Editing a minibinder against a DUF2790 protein

The target is a DUF2790 domain-containing protein from Oceanospirillaceae.

Target sequence: MSRLSYVLKYLTVIGILGFYGIAASAECRDFDAIAAANAKAASYFKDGEVFHPAVVQKVHNTSGRKEIASYIKTGEKRYSIFTLVDAECKVKFRKRTRQGD

Starting binder: GIVFEDRGGFTRRDQEEFRRLLIERTGMSEEVASEFIRDVLTDPDGNPLPQTEENRRENWRFLLDFIQ

The two are predicted to dock like this:
Amino acid sequence: MSRLSYVLKYLTVIGILGFYGIAASAECRDFDAIAAANAKAASYFKDGEVFHPAVVQKVHNTSGRKEIASYIKTGEKRYSIFTLVDAECKVKFRKRTRQGD
Amino acid sequence: GIVFEDRGGFTRRDQEEFRRLLIERTGMSEEVASEFIRDVLTDPDGNPLPQTEENRRENWRFLLDFIQ
């Protein structure tokens, strides 16, 4: 019963007034990780556009971090950008394209 | 001038040459190119990569492959 009461209280509280609180889960799901990786990768270029779906290349067992390849074009040039996305969907550049680590 | 000896790391001069090439080949702004270079020189945990000859060679190999 307290769980239902908690849910109802949440509905009536301030969450609506601020902005949608992003519930930081313990993992960054692939859909969100890909979106974050593509946004970071595209930000390196003036008019960067995703031209091919990103690929989750590896999921690290211990940290849950995901190695993602993003595919960005600007004008006629195409680039592969490799990133590491953590459980909070924070994106870091990853220099190496193929890793044995 | 020479601020650092050639200690086998990715020097300030290397970074400046890289930035020029990067802007020319990719169309990055100067600010974004500088950020990209910093990202290349930093591991994913945010720590600077060691200044070693091996890392310098790897950085140049990566850059040249990237802007081909």
């Amino acid at each position: 019963m307290s769980r239902l009461s908690y849910v109802l209280k949440y509905l009536t509280v301030i969450g609506i007034l601020g902005f949608y609180g992003i519930a930081a889960s313990a993992e960054c799901r692939d859909f969100d990780a890909i979106a974050a990786a593509n946004a970071k990768a595209a930000s390196y270029f003036k008019d960067g556009e995703v031209f091919h779906p990103a690929v989750v290349q590896k999921v690290h067992n211990t940290s849950g971090r995901k190695e993602i390849a993003s595919y960005i074009k600007t004008g006629e040039k195409r680039y592969s950008i490799f990133t590491l996305v953590d459980a909070e969907c924070k994106v870091k550049f990853r220099k190496r394209t193929r890793q044995g680590d | 001038g020479i601020v650092f000896e050639d200690r086998g790391g990715f020097t300030r001069r290397d970074q400046e040459e890289f930035r020029r090439l990067l802007i020319e080949r990719t169309g990055m702004s100067e600010e974004v190119a500088s950020e990209f270079i910093r990202d290349v020189l930093t591991d994913p945990d945010g720590n600077p990569l060691p200044q070693t000859e091996e890392n310098r060679r790897e950085n140049w190999r990566f850059l040249l492959d990237f802007i081909q």

All structures and outcomes here come from computational prediction, and none from an assay.

Is the T26Y variant worth pursuing for binding? No, it is predicted to bind far worse than the starting design. Binder T26, in helix 2, rests against target Y79, and with tyrosine in its place the binder cannot be positioned reliably. The ring may be too bulky, though there are no trustworthy new contacts to confirm that. The template, meaning the best design so far, stays as it is.

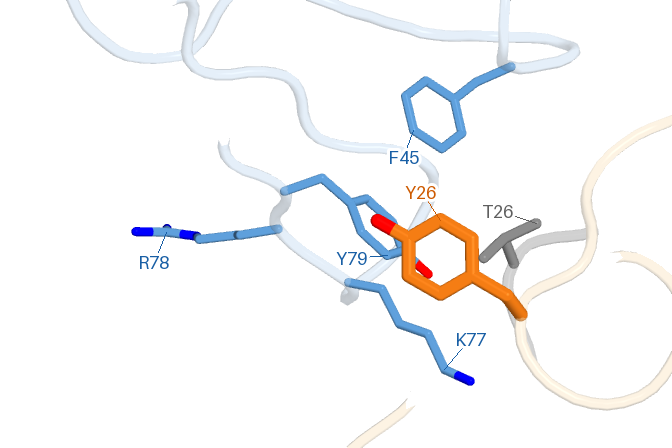
T26Y overlaid on the earlier pose near target F45, K77, R78 and Y79, with the old side chain gray, the new one orange and target residues blue. These views use one predicted model apiece and draw its polar contacts as dashes; a bond that most other predictions lack is treated as absent in the text.

Does V40Y favour binding or disfavour it? The prediction is that it disfavours it. Binder V40, in helix 3, touches target F93, whereas tyrosine finds no lasting partner. The binder shifts and gains hydrogen bonds elsewhere, but its T26 leaves target Y79, and its D39 loses a salt bridge to target K40 and a hydrogen bond to target Y44. The large ring probably fits poorly, and valine stays.

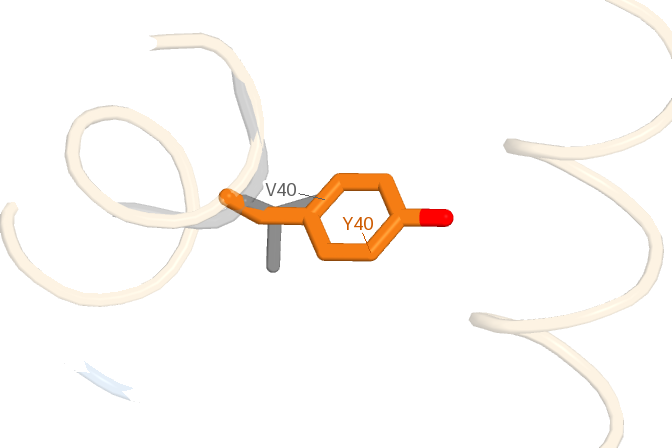
V40Y with the old binder overlaid on the new pose and no target residue near enough to draw.

Does the F62M variant retain less affinity than the template? No, it is predicted to hold more. In helix 4, binder F62 lies against target F93 and K95, while methionine meets only F93. As the pose shifts, binder T26 gains hydrogen bonds to the backbone of target Y44 and K46, and binder V32 reaches target S43. Binder T26 gives up target Y79, and binder D39 its bonds to target K40 and Y44.

A flexible side chain may let the binder settle better, although V40Y causes a similar rearrangement without benefit. F62M is carried into the template.

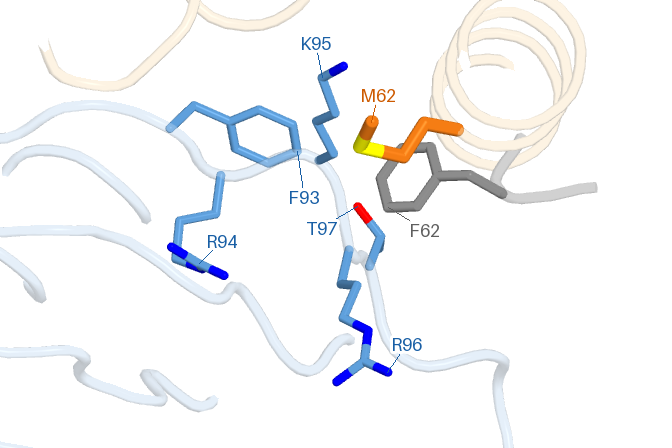
F62M beside target F93, R94, K95, R96 and T97.

Is M62S positive, negative or null for affinity? Null, most likely, as the prediction hardly moves. Serine is short and polar, and it loses methionine's contact with target F93 without forming a steady replacement. That contact therefore seems to contribute little by itself. The template keeps M62.

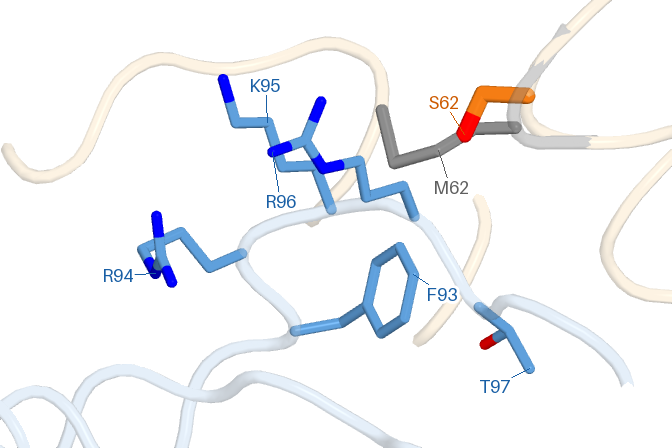
M62S with target residues F93 through T97.

Does the D43E variant merit pursuing for binding? No, its modelled binding is far worse. Either acid at this loop position only grazes target K92, but its neighbours suffer: binder D39 loses its packing and hydrogen bond with target F93, and binder D45 loses its salt bridge to target R65. The extra methylene may disturb the loop shape that positions them. D43 stays.

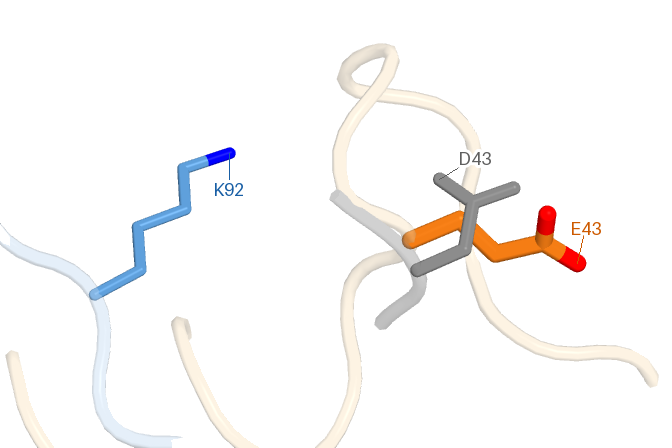
D43E next to target K92.

Does I37L help binding or hinder it? Neither, it seems from the prediction. At this helix 3 position, neither isoleucine nor leucine keeps in touch with the target. Exchanging similar hydrophobic residues presumably leaves the binding surface intact, and the edit is not kept.

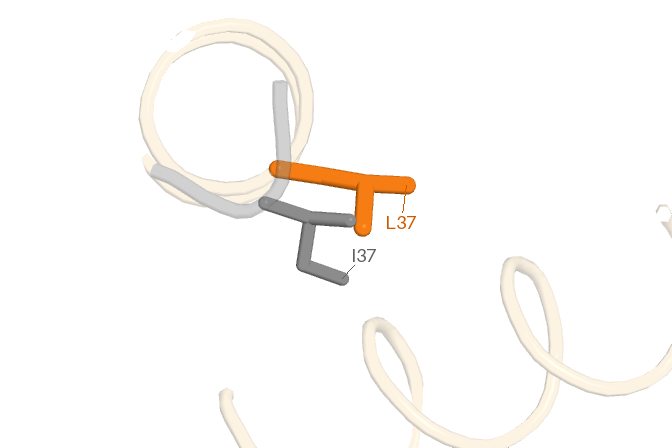
I37L, with no target residue close enough to show.

Does the P44D variant have less affinity than the template? No, its computed affinity is higher. Binder P44 sits in a loop against target L84. Aspartate preserves that contact and adds a hydrogen bond from its backbone to target R65. Removing the proline ring may free the loop to adjust, and a negative charge plausibly suits the nearby basic residues. P44D joins F62M in the template.

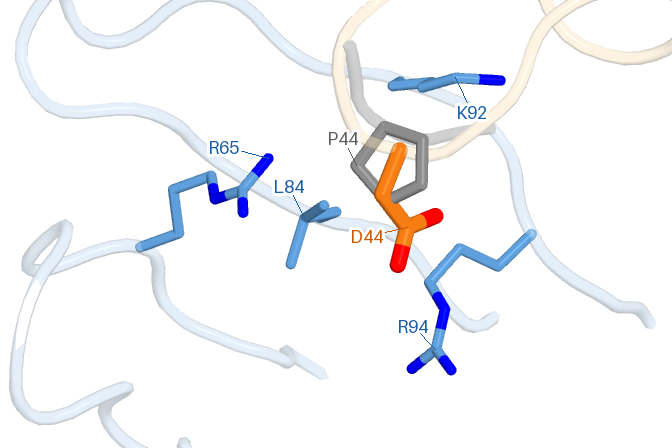
P44D among target R65, L84, K92 and R94.

How does D39Y rate for affinity: positive, negative or null? Strongly negative, by the prediction. Binder D39, in helix 3, nestles against target K92 and F93, with its backbone hydrogen-bonded to K92 and its side chain to the backbone of F93. With tyrosine, no dependable bound arrangement emerges. An aromatic ring probably cannot fit this close polar site, so D39 remains.

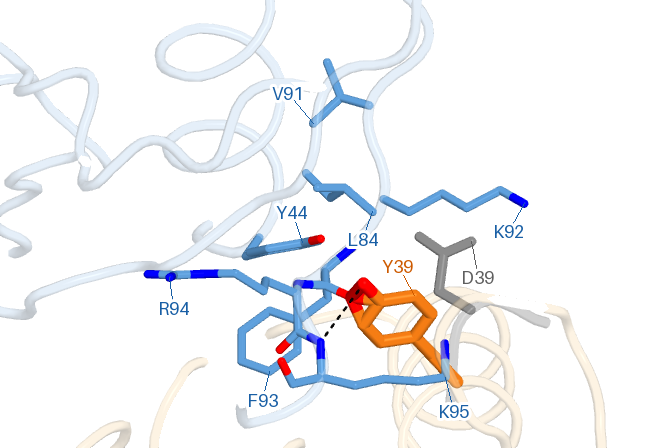
D39Y with target Y44, L84 and V91 through K95.

Is the T26D variant worth taking further? No, it is expected to bind worse. Binder T26 now touches target F45 and hydrogen-bonds to the backbone of target Y44. Aspartate loses both interactions, keeping only the bond between its own backbone and that of target K46. A charged group seems ill suited to this aromatic patch.

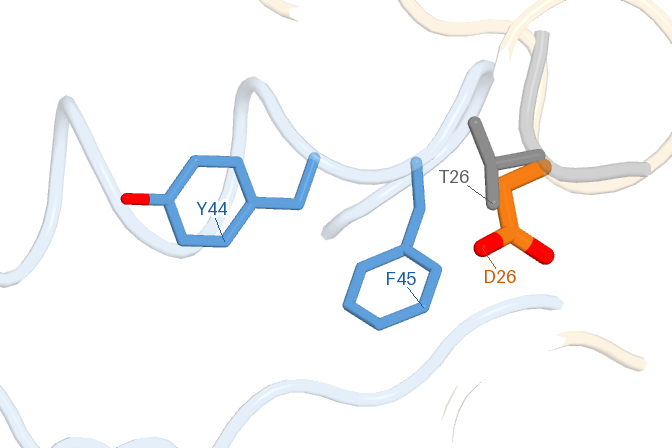
T26D beside target Y44 and F45.

On the current template, does T26Y favour binding or disfavour it? It disfavours predicted binding, though less severely than on the starting design. Tyrosine keeps the contact with target F45 and the backbone pairing with target K46, but loses threonine's hydrogen bond to target Y44. The ring apparently offers too little in return, and the template is unchanged.

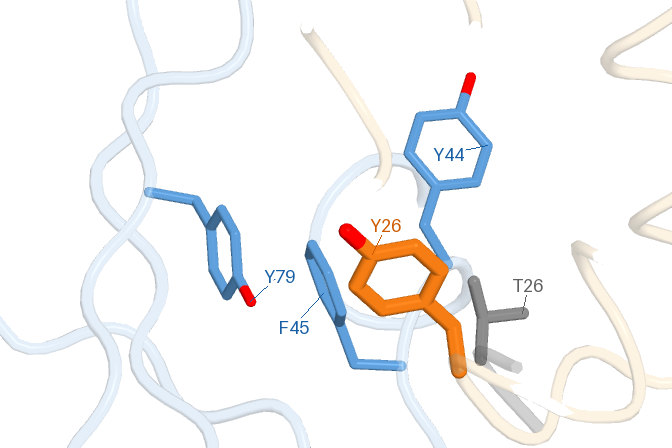
T26Y near target Y44, F45 and Y79.

Does the D39S variant retain less affinity than the template? Yes, it is predicted to retain less. Serine still lies against target K92 and F93, and its backbone still bonds to K92, but the hydrogen bond to the F93 backbone disappears. This suggests that being small is insufficient and that aspartate's reach or charge matters. D39 is kept.

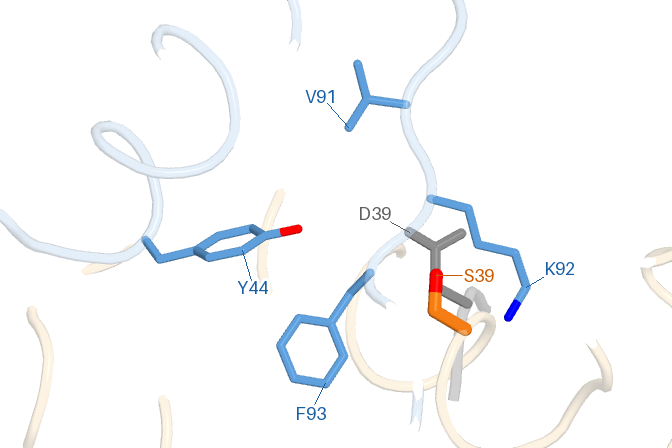
D39S with target Y44, V91, K92 and F93.

Would T26L count as positive, negative or null for affinity? Positive, most likely, since modelled binding improves. Leucine gives up threonine's hydrogen bond to target Y44 while keeping the contacts with target F45 and K46. Elsewhere, binder D44 gains a salt bridge to target R94, and binder F66 trades packing against target Y44 for target Y79.

A medium-sized aliphatic side chain probably suits the aromatic patch better than charged aspartate or bulky tyrosine, and the distant adjustments may also help. T26L enters the template alongside P44D/F62M.

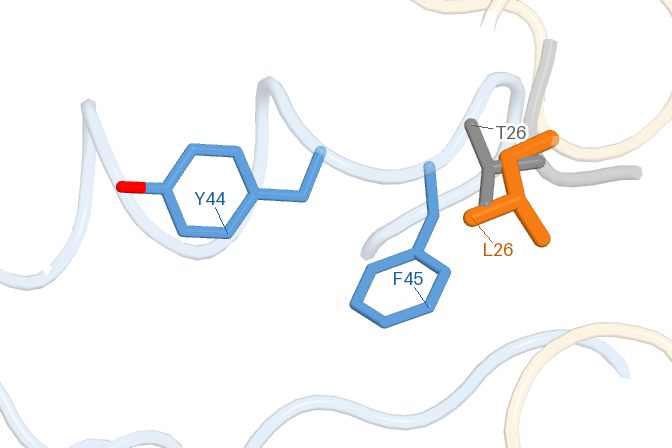
T26L beside target Y44 and F45.

Is the N59H variant one to pursue for binding? No, its computed binding is weaker. Binder N59, in helix 4, hydrogen-bonds to target K95, whereas histidine makes no persistent contact. Its ring may be unable to place an acceptor where asparagine's amide does. N59 stays.

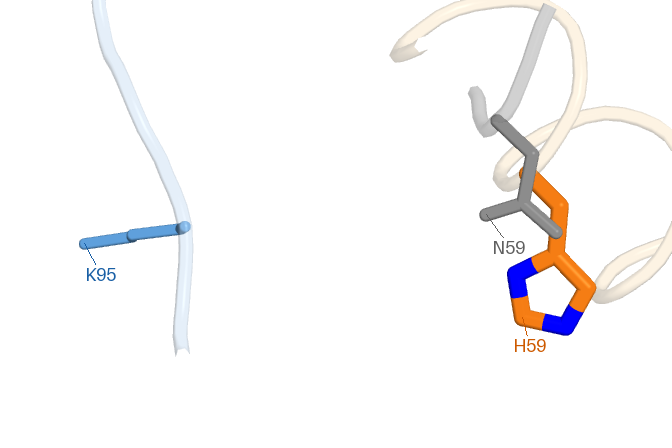
N59H next to target K95.

Does D39W work for binding or against it? Heavily against it, in the prediction. Aspartate's close fit with target K92 and F93 gives way to a complex that cannot be modelled with confidence. As with tyrosine, the likely causes are excess bulk and the missing carboxylate. The edit is dropped.

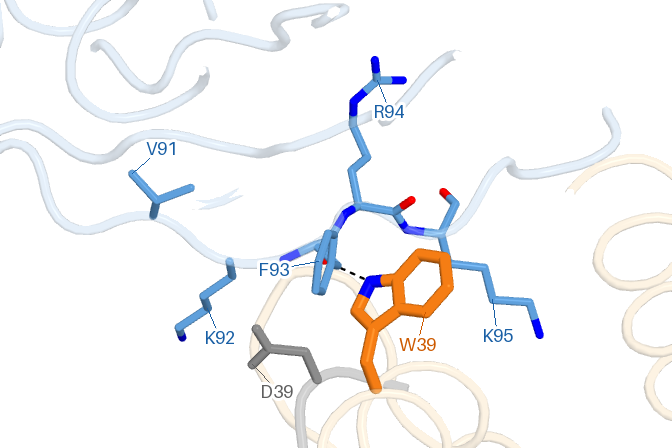
D39W with target V91, K92, F93, R94 and K95.

Does the M62F variant hold less affinity than the template? No, it is predicted to hold about the same. Restoring phenylalanine keeps the contact with target F93 and adds target K95, but binder F66 loses its packing and backbone hydrogen bond with target Y79. These changes may cancel, and methionine's earlier advantage appears to depend on the surrounding design. M62 remains.

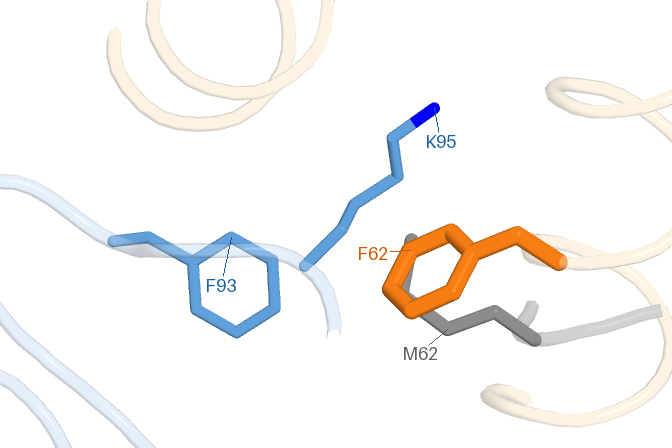
M62F near target F93 and K95.

Is D44E best rated positive, negative or null for affinity? Null, as far as the prediction tells. Both acids touch target L84 and sit near the like charge of target E67, but glutamate loses the backbone hydrogen bond to target R65 and the salt bridge to target R94. Neither bond seems essential, so the earlier gain from P44D may owe more to removing proline or adding charge. The template keeps D44.

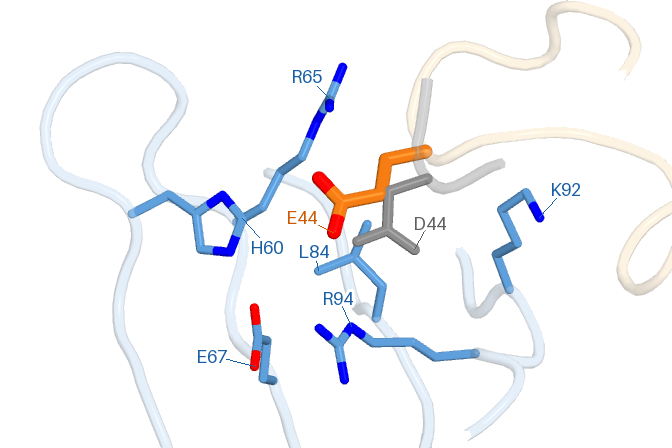
D44E among target H60, R65, E67, L84, K92 and R94.

Is the V32I variant worth pursuing? Not for binding, which is predicted to be essentially unchanged. In helix 3, valine and isoleucine both lean on target S43 and Y44. The extra carbon seems to be tolerated without finding a new partner, and V32 stays.

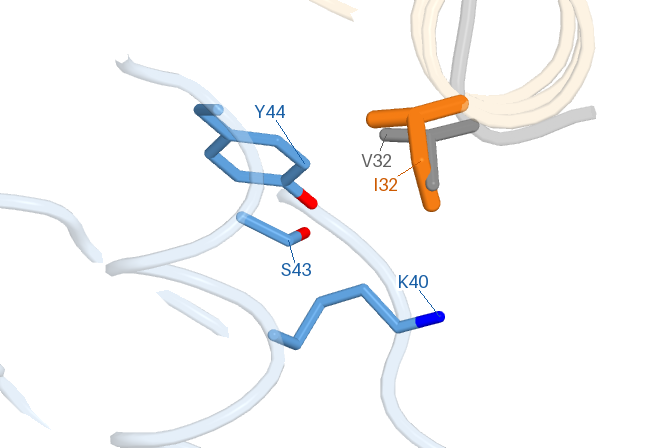
V32I beside target K40, S43 and Y44.

Does E35D favour binding or disfavour it? Neither, judging by the computed result. Binder E35, in helix 3, forms a salt bridge with target K40, and so does the shorter aspartate. The flexible lysine can probably accommodate either length. E35 is retained.

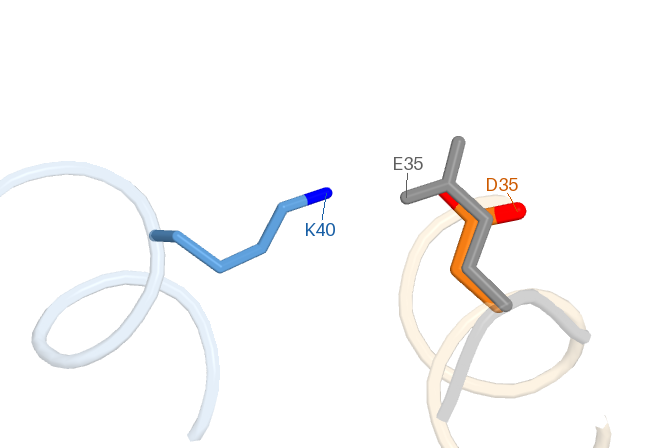
E35D next to target K40.

Does the V40L variant retain less affinity than the template? No, its expected affinity is about the same. Leucine keeps valine's contact with target F93 and also reaches target K95, which gains a hydrogen bond from binder N55. The contacts do not explain why these additions bring no benefit. V40 stays.

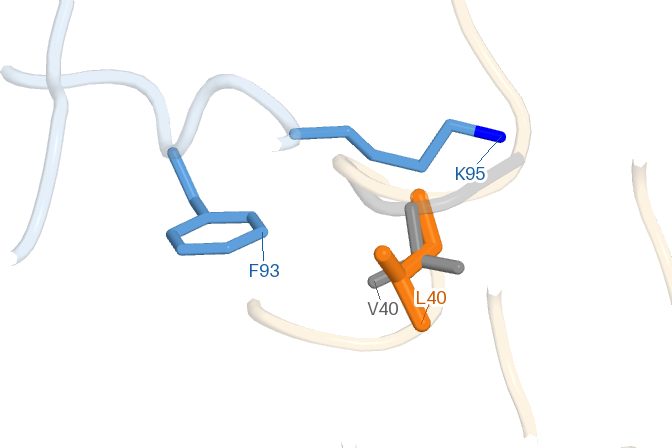
V40L near target F93 and K95.

The best design overall is T26L/P44D/F62M, which has a confidently modelled interface and is predicted to bind far better than the starting binder.

Final binder: GIVFEDRGGFTRRDQEEFRRLLIERLGMSEEVASEFIRDVLTDDDGNPLPQTEENRRENWRMLLDFIQ

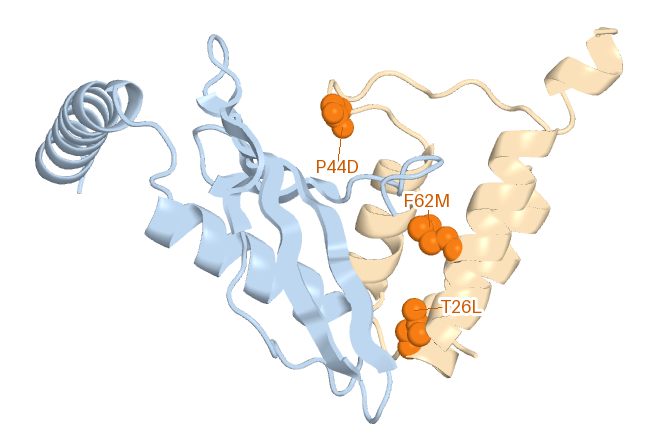
The whole final complex, with the target pale blue, the binder pale orange and the side chains changed by T26L/P44D/F62M as orange spheres.

The predictions favour a binder that covers the target's aromatic residues with hydrophobic side chains. Binder L26, M28, V32, F36 and F66 cover target Y44, F45 and Y79, while binder F36, V40 and M62 meet target F93. Leucine is the best residue tried at binder position 26. Positions 32 and 40 accept slightly larger aliphatic residues, and position 62 is fairly permissive.

Among the polar positions, the predictions favour aspartate at binder 39 against target K92 and F93, aspartate at 43, either acid at 44, and asparagine at 59 for target K95. Binder E35 and D45 pair with target K40 and R65, with either acid serving at 35. The binder edits to avoid are tyrosine at 26 or 40, aspartate at 26, large rings or serine at 39, histidine at 59, and even the modest lengthening to glutamate at 43.